# Substitutions in a nanobody against a Cellulosimicrobium STAS domain

The target was a STAS domain-containing protein from Cellulosimicrobium. The site was a largely nonpolar surface of helices and adjoining loops, rich in glycine and alanine, with a lysine supplying positive charge. All structures and binding outcomes described here were computed rather than measured.

Target sequence: MAHESTPAAHPTDPLHGGLHATADTWELWGEVDYAVVQAAKHRVGTTGGPLHIDASRVTFLDSAGIGLLLIAAGAPAPPTILGCSDYVRDALALAGATDLFLWSTAP

Starting nanobody: QLQLVESGGGLVQAGGSLRLSCTASGSAIIMGWFRQGPGKEREFVASIVWEFGVKYYVDSVKGRFTISRDNAKNTLYLQMNSLKSEDTAVYYCAANEGYTIRNARHWGKGTRVTVSS

Backbone model:
């Protein structure tokens, strides 16, 4: 687990992005793609879903990355996306999903 | 269409335990439990995103209730421990083909849980 912002390594491939999950927060960074989502799958299943998503360091989302954010929208109330780039907001808008989240500029 | 059948409700003493089950006739992206106590509005209890097992709980049940699933049986569970009188309610299974439980389209008929002091 990459608590200190050290990138997590996938067993077979280097990762250019990652996810760190705490009890109430998902921190995402870099390129959040299929490899990152698969590496995070067990971890997010054991820590539970987030109240807050820090997407401030995300540089890329593909359909797998968008799917991970949609999983977080399973919360009973909308989770808050903190400090995201215009890119992340635009990607969710293309997926029709902006209304599933609350949006904040404060990390 | 998607059908949900709950079971496992009953009468239990405070501090006791019950396990609720909900069998689904088909696939859903998210499933969960709601409850409605006497004179109260229906409230969210717990949910699980089926594929990843990501779980959510209302604060009042954290540490006491555990939501889980059995993919092979297409069955959702709610293990309720350390039950309190305020947990008395009809418990409803809910499911959605979308990612949010807030707008669940499918509901069971409910199973009654009574916690006596």
């Amino acid at each position: 687990m990459a608590h200190e912002s050290t990138p997590a390594a996938h067993p077979t491939d280097p990762l250019h992005g990652g996810l760190h999950a705490t009890a109430d927060t998902w921190e995402l960074w870099g390129e959040v793609d299929y490899a990152v989502v698969q590496a995070a799958k067990h971890r997010v299943g054991t820590t539970g879903g987030p109240l807050h998503i820090d997407a401030s360091r995300v540089t890329f989302l593909d359909s797998a990355g968008i799917g991970l954010l949609l999983i977080a929208a399973g919360a009973p109330a909308p989770p808050t996306i903190l400090g995201c780039s215009d890119y992340v907001r635009d990607a969710l808008a293309l997926a029709g999903a902006t209304d599933l989240f609350l949006w904040s500029t404060a990390p | 269409q998607l059908q949900l059948v709950e079971s496992g409700g009953g009468l239990v003493q405070a501090g006791g335990s019950l396990r609720l089950s909900c069998t689904a006739s088909g696939s859903a992206i998210i499933m969960g439990w709601f409850r409605q106590g006497p004179g109260k509005e229906r409230e969210f209890v717990a949910s699980i995103v089926w594929e990843f097992g990501v779980k959510y709980y209302v604060d009042s049940v954290k540490g006491r209730f555990t939501i889980s699933r059995d993919n092979a049986k297409n069955t959702l569970y709610l293990q309720m421990n350390s039950l309190k009188s305020e947990d008395t309610a009809v418990y409803y299974c809910a499911a959605n083909e979308g990612y949010t439980i807030r707008n669940a389209r499918h509901w069971g008929k409910g199973t009654r849980v009574t916690v006596s002091s």

Numbering runs sequentially along each chain and follows no antibody scheme.

In the starting model, binder Val49, Phe52, Val54 and Tyr99 gathered around target Ile71, and binder Glu51 formed a salt bridge with target Lys41. Binder Phe44, Tyr56 and Arg102 lay against target Pro76. Each variant was made from, and compared with, the best nanobody so far, called the reference.

## Leucine in place of Lys55, serine in place of Arg102

With these substitutions, the complex was predicted to form less readily. Lys55 had only grazed the target, whereas Arg102 had lain along target Pro76, Ala77 and Pro78 and hydrogen-bonded to the Ala75 backbone. Serine may have been too small to cover that stretch, but the variant could not be placed reliably and neither substitution was tested alone.

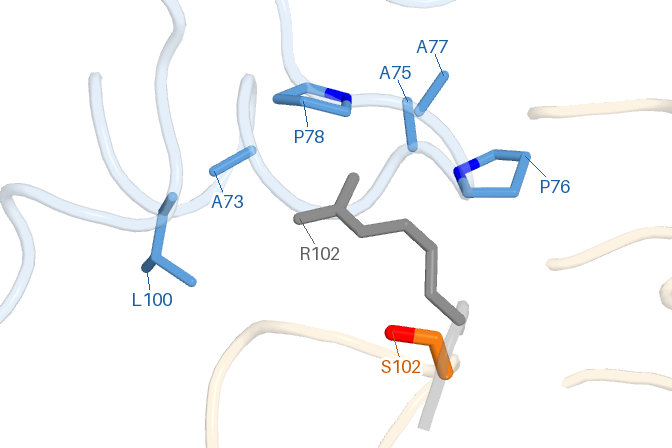
Serine in place of Arg102 near target Ala75 to Pro78, with the old side chain gray, the new one orange and target residues blue. Throughout, dashed lines are the polar contacts of just the one model drawn; some don't hold up in repeat predictions, and the text doesn't count them.

## Aspartate in place of Gly53, isoleucine in place of Val54

The predicted outcome of this pair for engagement of the target was a loss. Val54 had nestled against target Val44, Gly48 and Ile71, while Gly53 skimmed target Gly45. No dependable pose emerged, so crowding by the larger residues was only a possible explanation.

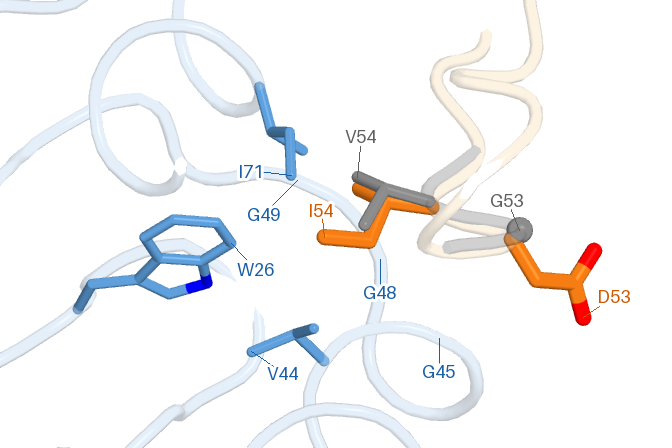
Aspartate in place of Gly53 and isoleucine in place of Val54, laid onto the reference pose near target Val44, Gly45, Gly48 and Ile71.

## Isoleucine in place of Thr100, phenylalanine in place of Arg102

This double substitution seemed to help predicted binding, and the variant became the reference. Thr100 had scarcely reached target Ala73, but isoleucine packed against both that residue and target Leu100. Phe102 rested on target Pro76, giving up arginine's hydrogen bond and longer reach.

Elsewhere, binder Glu51 gained packing against target Lys41, while target Gly74 lost its contact with binder Ile30 and its backbone hydrogen bond with binder Tyr99. Burying nonpolar surface plausibly outweighed those losses.

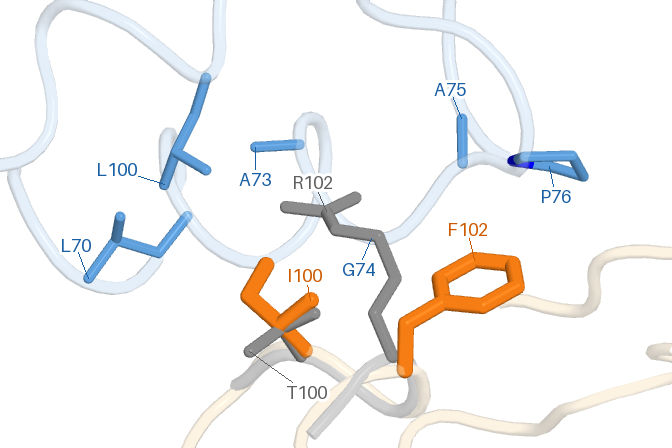
Isoleucine in place of Thr100 and phenylalanine in place of Arg102 near target Ala73, Pro76 and Leu100, with the old binder laid onto the new pose.

## Serine in place of Ala28, alanine in place of Ile29

Next came this pair, which tended to improve modelled binding and was carried forward. Neither position held a steady contact with the target before or after, so the contacts did not explain the gain.

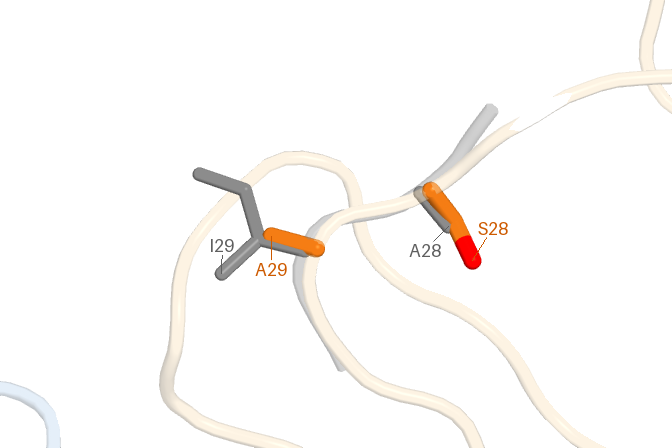
Serine in place of Ala28 and alanine in place of Ile29, with no target residue close enough to draw.

## Isoleucine in place of both Val54 and Lys55

The computed result of the two isoleucines was a large loss of binding, with no trustworthy pose. Lys55 had made no lasting contact in the reference, whereas Val54 had sat against target Val44, Gly48 and Ile71. Both variants carrying Ile54 had now lost ground, suggesting limited room there, though each included another substitution.

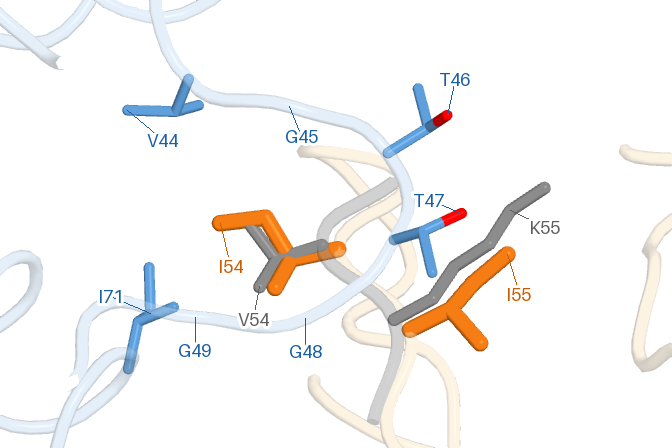
Isoleucine in place of Val54 and Lys55, near target Val44 to Gly49 and Ile71.

## Aspartate in place of Gly53

After this substitution alone, predicted binding was far worse than that of the reference. Aspartate brushed target Gly45 just as glycine had, so the contacts offered no explanation. Glycine can adopt backbone angles that strain other residues, and the binder loop may have needed that freedom to position Phe52 and Val54.

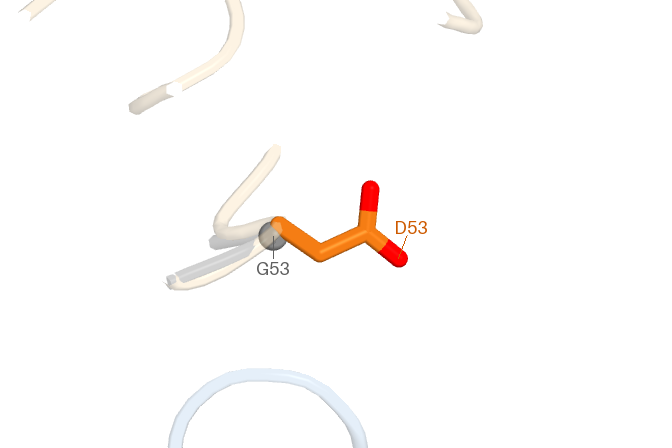
Aspartate in place of Gly53, with no target residue near enough to show.

## Valine in place of both Phe52 and Tyr99

With two valines here, the complex was expected to form far less readily, and its geometry was uncertain. Phe52 had covered target Val37, Lys41 and Ile71, and Tyr99 had covered target Gly67, Leu70 and Ile71. Short, branched side chains probably could not span these helical surfaces as the rings had, although the cost of each substitution remained unknown.

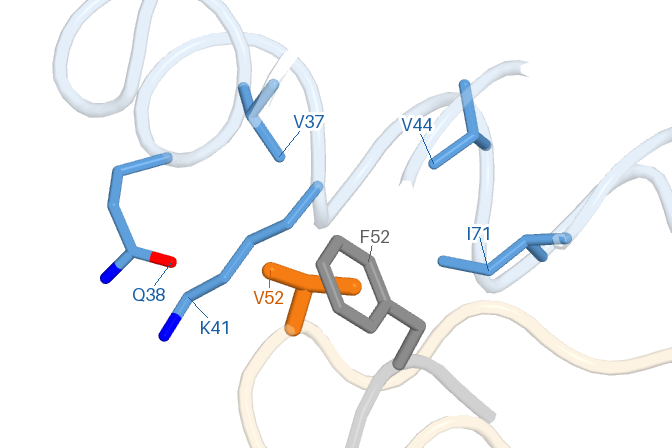
Valine in place of Phe52, near target Val37, Lys41 and Ile71.

## Phenylalanine in place of Gly53, glutamine in place of Ile100

For modelled engagement of the target, this pair brought a large loss. Phe53, despite its bulk, still only skimmed target Gly45. Gln100 kept isoleucine's contact with target Leu100 but lost the one with Ala73. Removing the glycine, putting a polar amide on a nonpolar patch, or both could have been responsible.

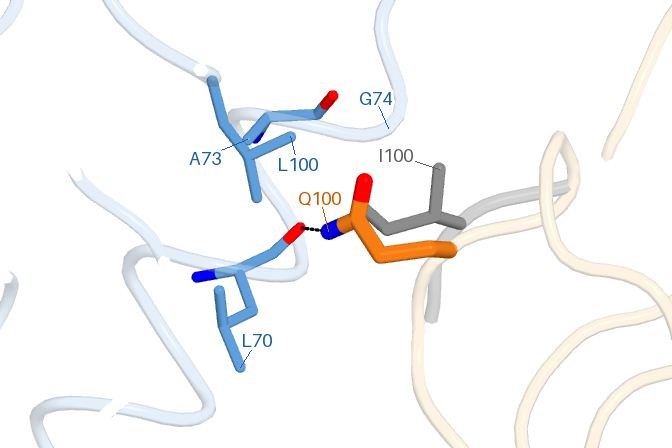
Glutamine in place of Ile100, near target Leu70, Ala73, Gly74 and Leu100.

## Aspartate in place of Asn103

This substitution seemed to do essentially nothing to predicted binding and was not kept. Neither residue engaged the target steadily, which probably explained why the added charge was tolerated.

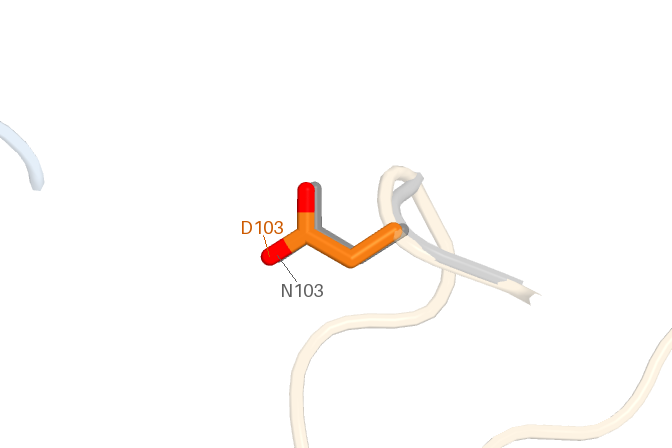
Aspartate in place of Asn103, with no target residue within drawing range.

## Arginine in place of Phe102

Consider the return to arginine, which worsened computed binding sharply. Arg102 regained its hydrogen bond to the backbone of target Ala75, but phenylalanine's packing on target Pro76 disappeared. This isolated the value of Phe102. Aromatic rings sit well against proline, whereas a partly buried arginine may not recover the cost of shedding water.

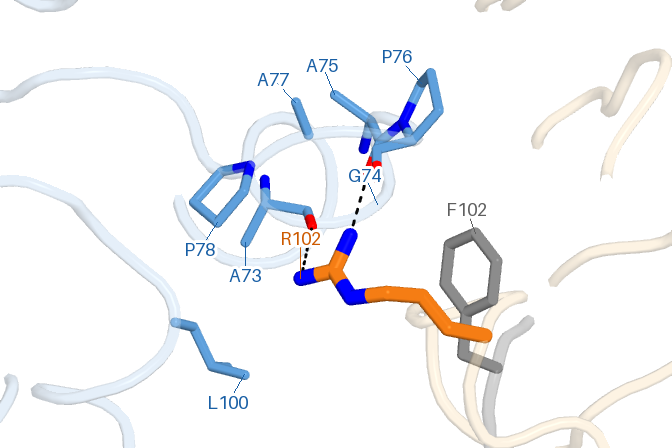
Arginine in place of Phe102, near target Ala73 to Pro78 and Leu100.

## Threonine in place of Ile30

The outcome of this substitution was a predicted gain in binding, and Thr30 joined the reference. Neither Ile30, by this stage, nor threonine touched the target consistently. Binder Val54 lost its packing on target Gly48, as did binder Ile100 on target Leu100, so the contacts left the improvement unexplained.

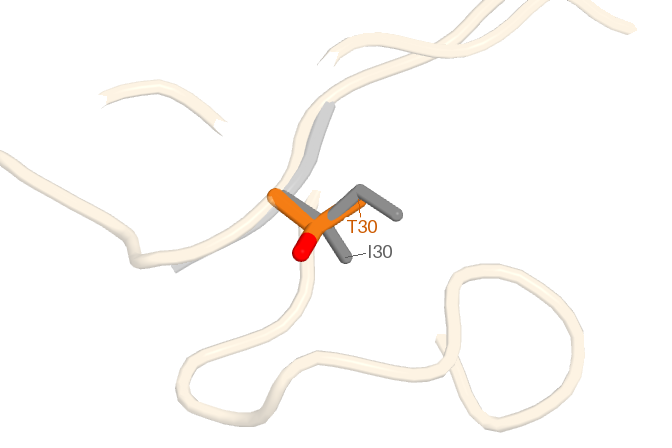
Threonine in place of Ile30, with no target residue close enough to appear.

## Threonine in place of Ile100, arginine in place of Phe102

After both reversions, modelled binding was far worse than that of the reference. Thr100 made only glancing contacts where isoleucine had packed on target Ala73. In exchange for phenylalanine's packing on target Ala75 and Pro76, Arg102 lay along Pro76 to Pro78 and hydrogen-bonded to the target backbone at Ala73, Ala75, Ala77 and Leu100.

Binder Val54 recovered target Gly48, but binder Glu51 lost its salt bridge and packing with target Lys41, and binder Tyr99 left target Gly67. The extra hydrogen bonds may have come at the expense of fit elsewhere.

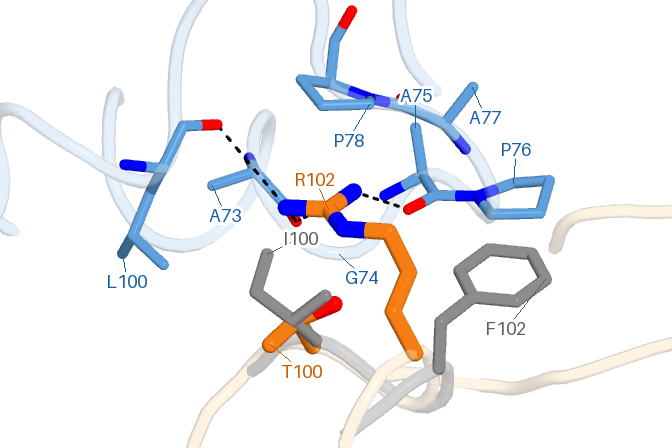
Threonine in place of Ile100 and arginine in place of Phe102 near target Ala73 to Pro78, with the old binder laid onto the new pose.

## Leucine in place of Val54, phenylalanine in place of Tyr56

Given these substitutions, the complex was predicted to form much less readily. Leu54 kept target Val44 but traded Ile71 for Gly48 and Gly49, and binder Ile100 regained target Leu100. Phe56 preserved the ring's packing but, lacking a hydroxyl, lost the hydrogen bonds to the backbone of target Ile71 and Ala72. Either substitution could have loosened the hold on that helix.

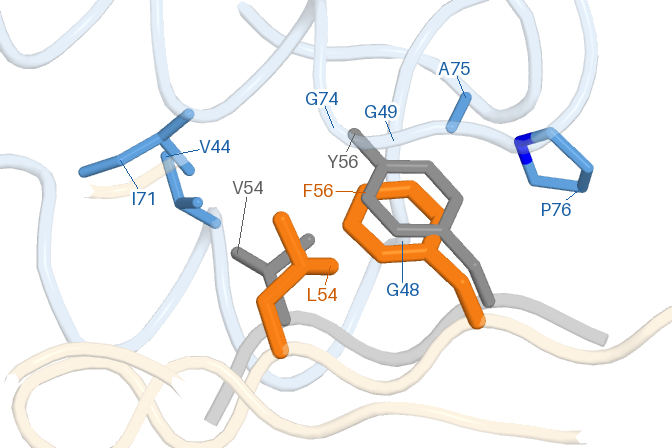
Leucine in place of Val54 and phenylalanine in place of Tyr56, near target Val44, Gly49, Ile71 and Pro76.

## Serine in place of Gly53, asparagine in place of Lys55

The computed effect of this pair on engagement was a large loss. Ser53 grazed target Gly45 as glycine had, and binder position 55 still had no steady partner. The contacts were uninformative, but the result fitted a backbone preference for glycine.

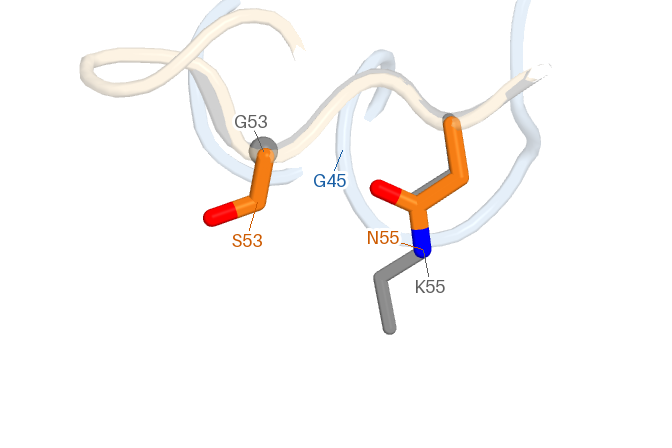
Serine in place of Gly53 and asparagine in place of Lys55, near target Gly45.

## Tryptophan in place of Glu51, serine in place of Gly53

This change seemed to hurt predicted binding badly, and no convincing pose was found. Tryptophan could not reproduce the salt bridge between Glu51 and target Lys41. However, Gly53 was removed too, so the loss could not be assigned to the missing charge alone.

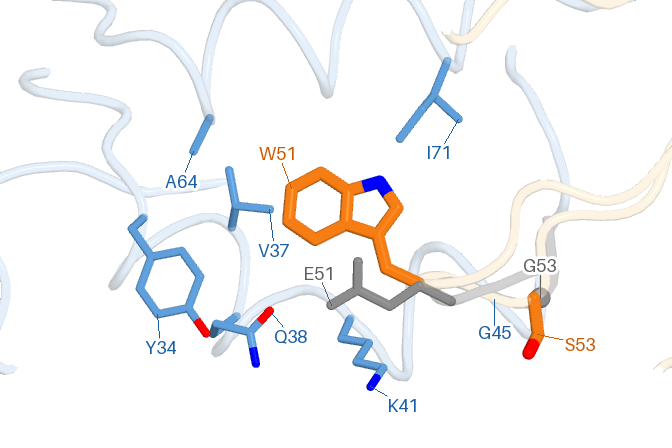
Tryptophan in place of Glu51 and serine in place of Gly53, near target Val37, Gln38, Lys41 and Gly45.

## Valine in place of Tyr56

Then came valine at this position, which greatly worsened expected binding and left the binder's placement unresolved. Tyr56 had packed on target Gly49, Gly74, Ala75 and Pro76 while hydrogen-bonding to the backbone of Ile71 and Ala72. With neither ring nor hydroxyl, valine presumably could do neither job.

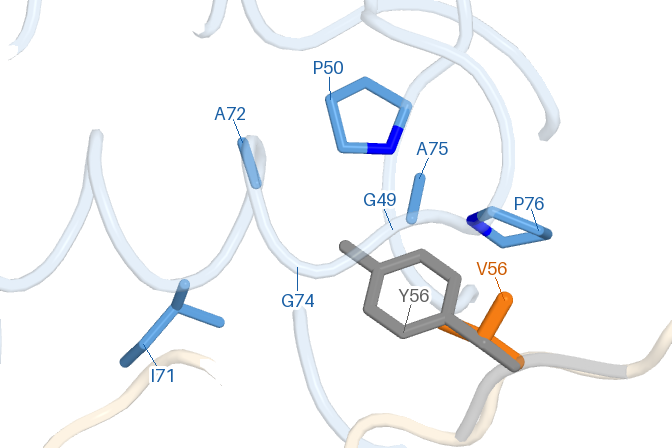
Valine in place of Tyr56, laid onto the reference pose near target Gly49, Ile71, Ala72 and Pro76.

## The best design and what the target wants

The best design carried Ser28, Ala29, Thr30, Ile100 and Phe102. It was predicted to bind far better than the starting nanobody, through a confidently modelled interface.

Final sequence: QLQLVESGGGLVQAGGSLRLSCTASGSSATMGWFRQGPGKEREFVASIVWEFGVKYYVDSVKGRFTISRDNAKNTLYLQMNSLKSEDTAVYYCAANEGYIIFNARHWGKGTRVTVSS

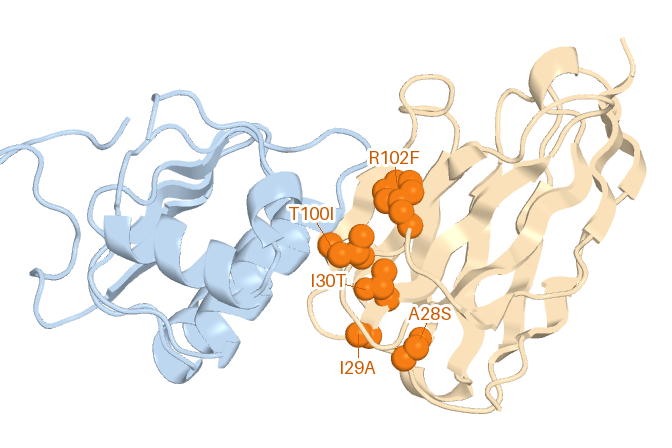
The whole final complex, with the target pale blue, the binder pale orange and side chains that differ from the start as orange spheres.

The predictions favored nonpolar coverage of target Ile71 by binder Val49 and Val54 and the rings of Phe52 and Tyr99. They also favored aromatic residues around target Pro76, namely binder Phe44, Tyr56 and Phe102, with hydrophobic Ile100 against target Ala73. The polar anchors were binder Glu51, paired with target Lys41, and the hydroxyl of binder Tyr56, bonded to the target backbone. Away from the contacts, Ser28 with Ala29, and separately Thr30, were preferred for reasons that remained unclear.

The clearest things to avoid in the binder, each tested alone, were aspartate at 53, valine at 56 and arginine at 102. Paired substitutions argued more tentatively against other replacements of Gly53, enlarging Val54, removing Glu51, shrinking Phe52 and Tyr99, or making position 100 polar. Overall, the predictions favored close nonpolar packing that preserved the existing polar anchors over additional hydrogen bonds from arginine.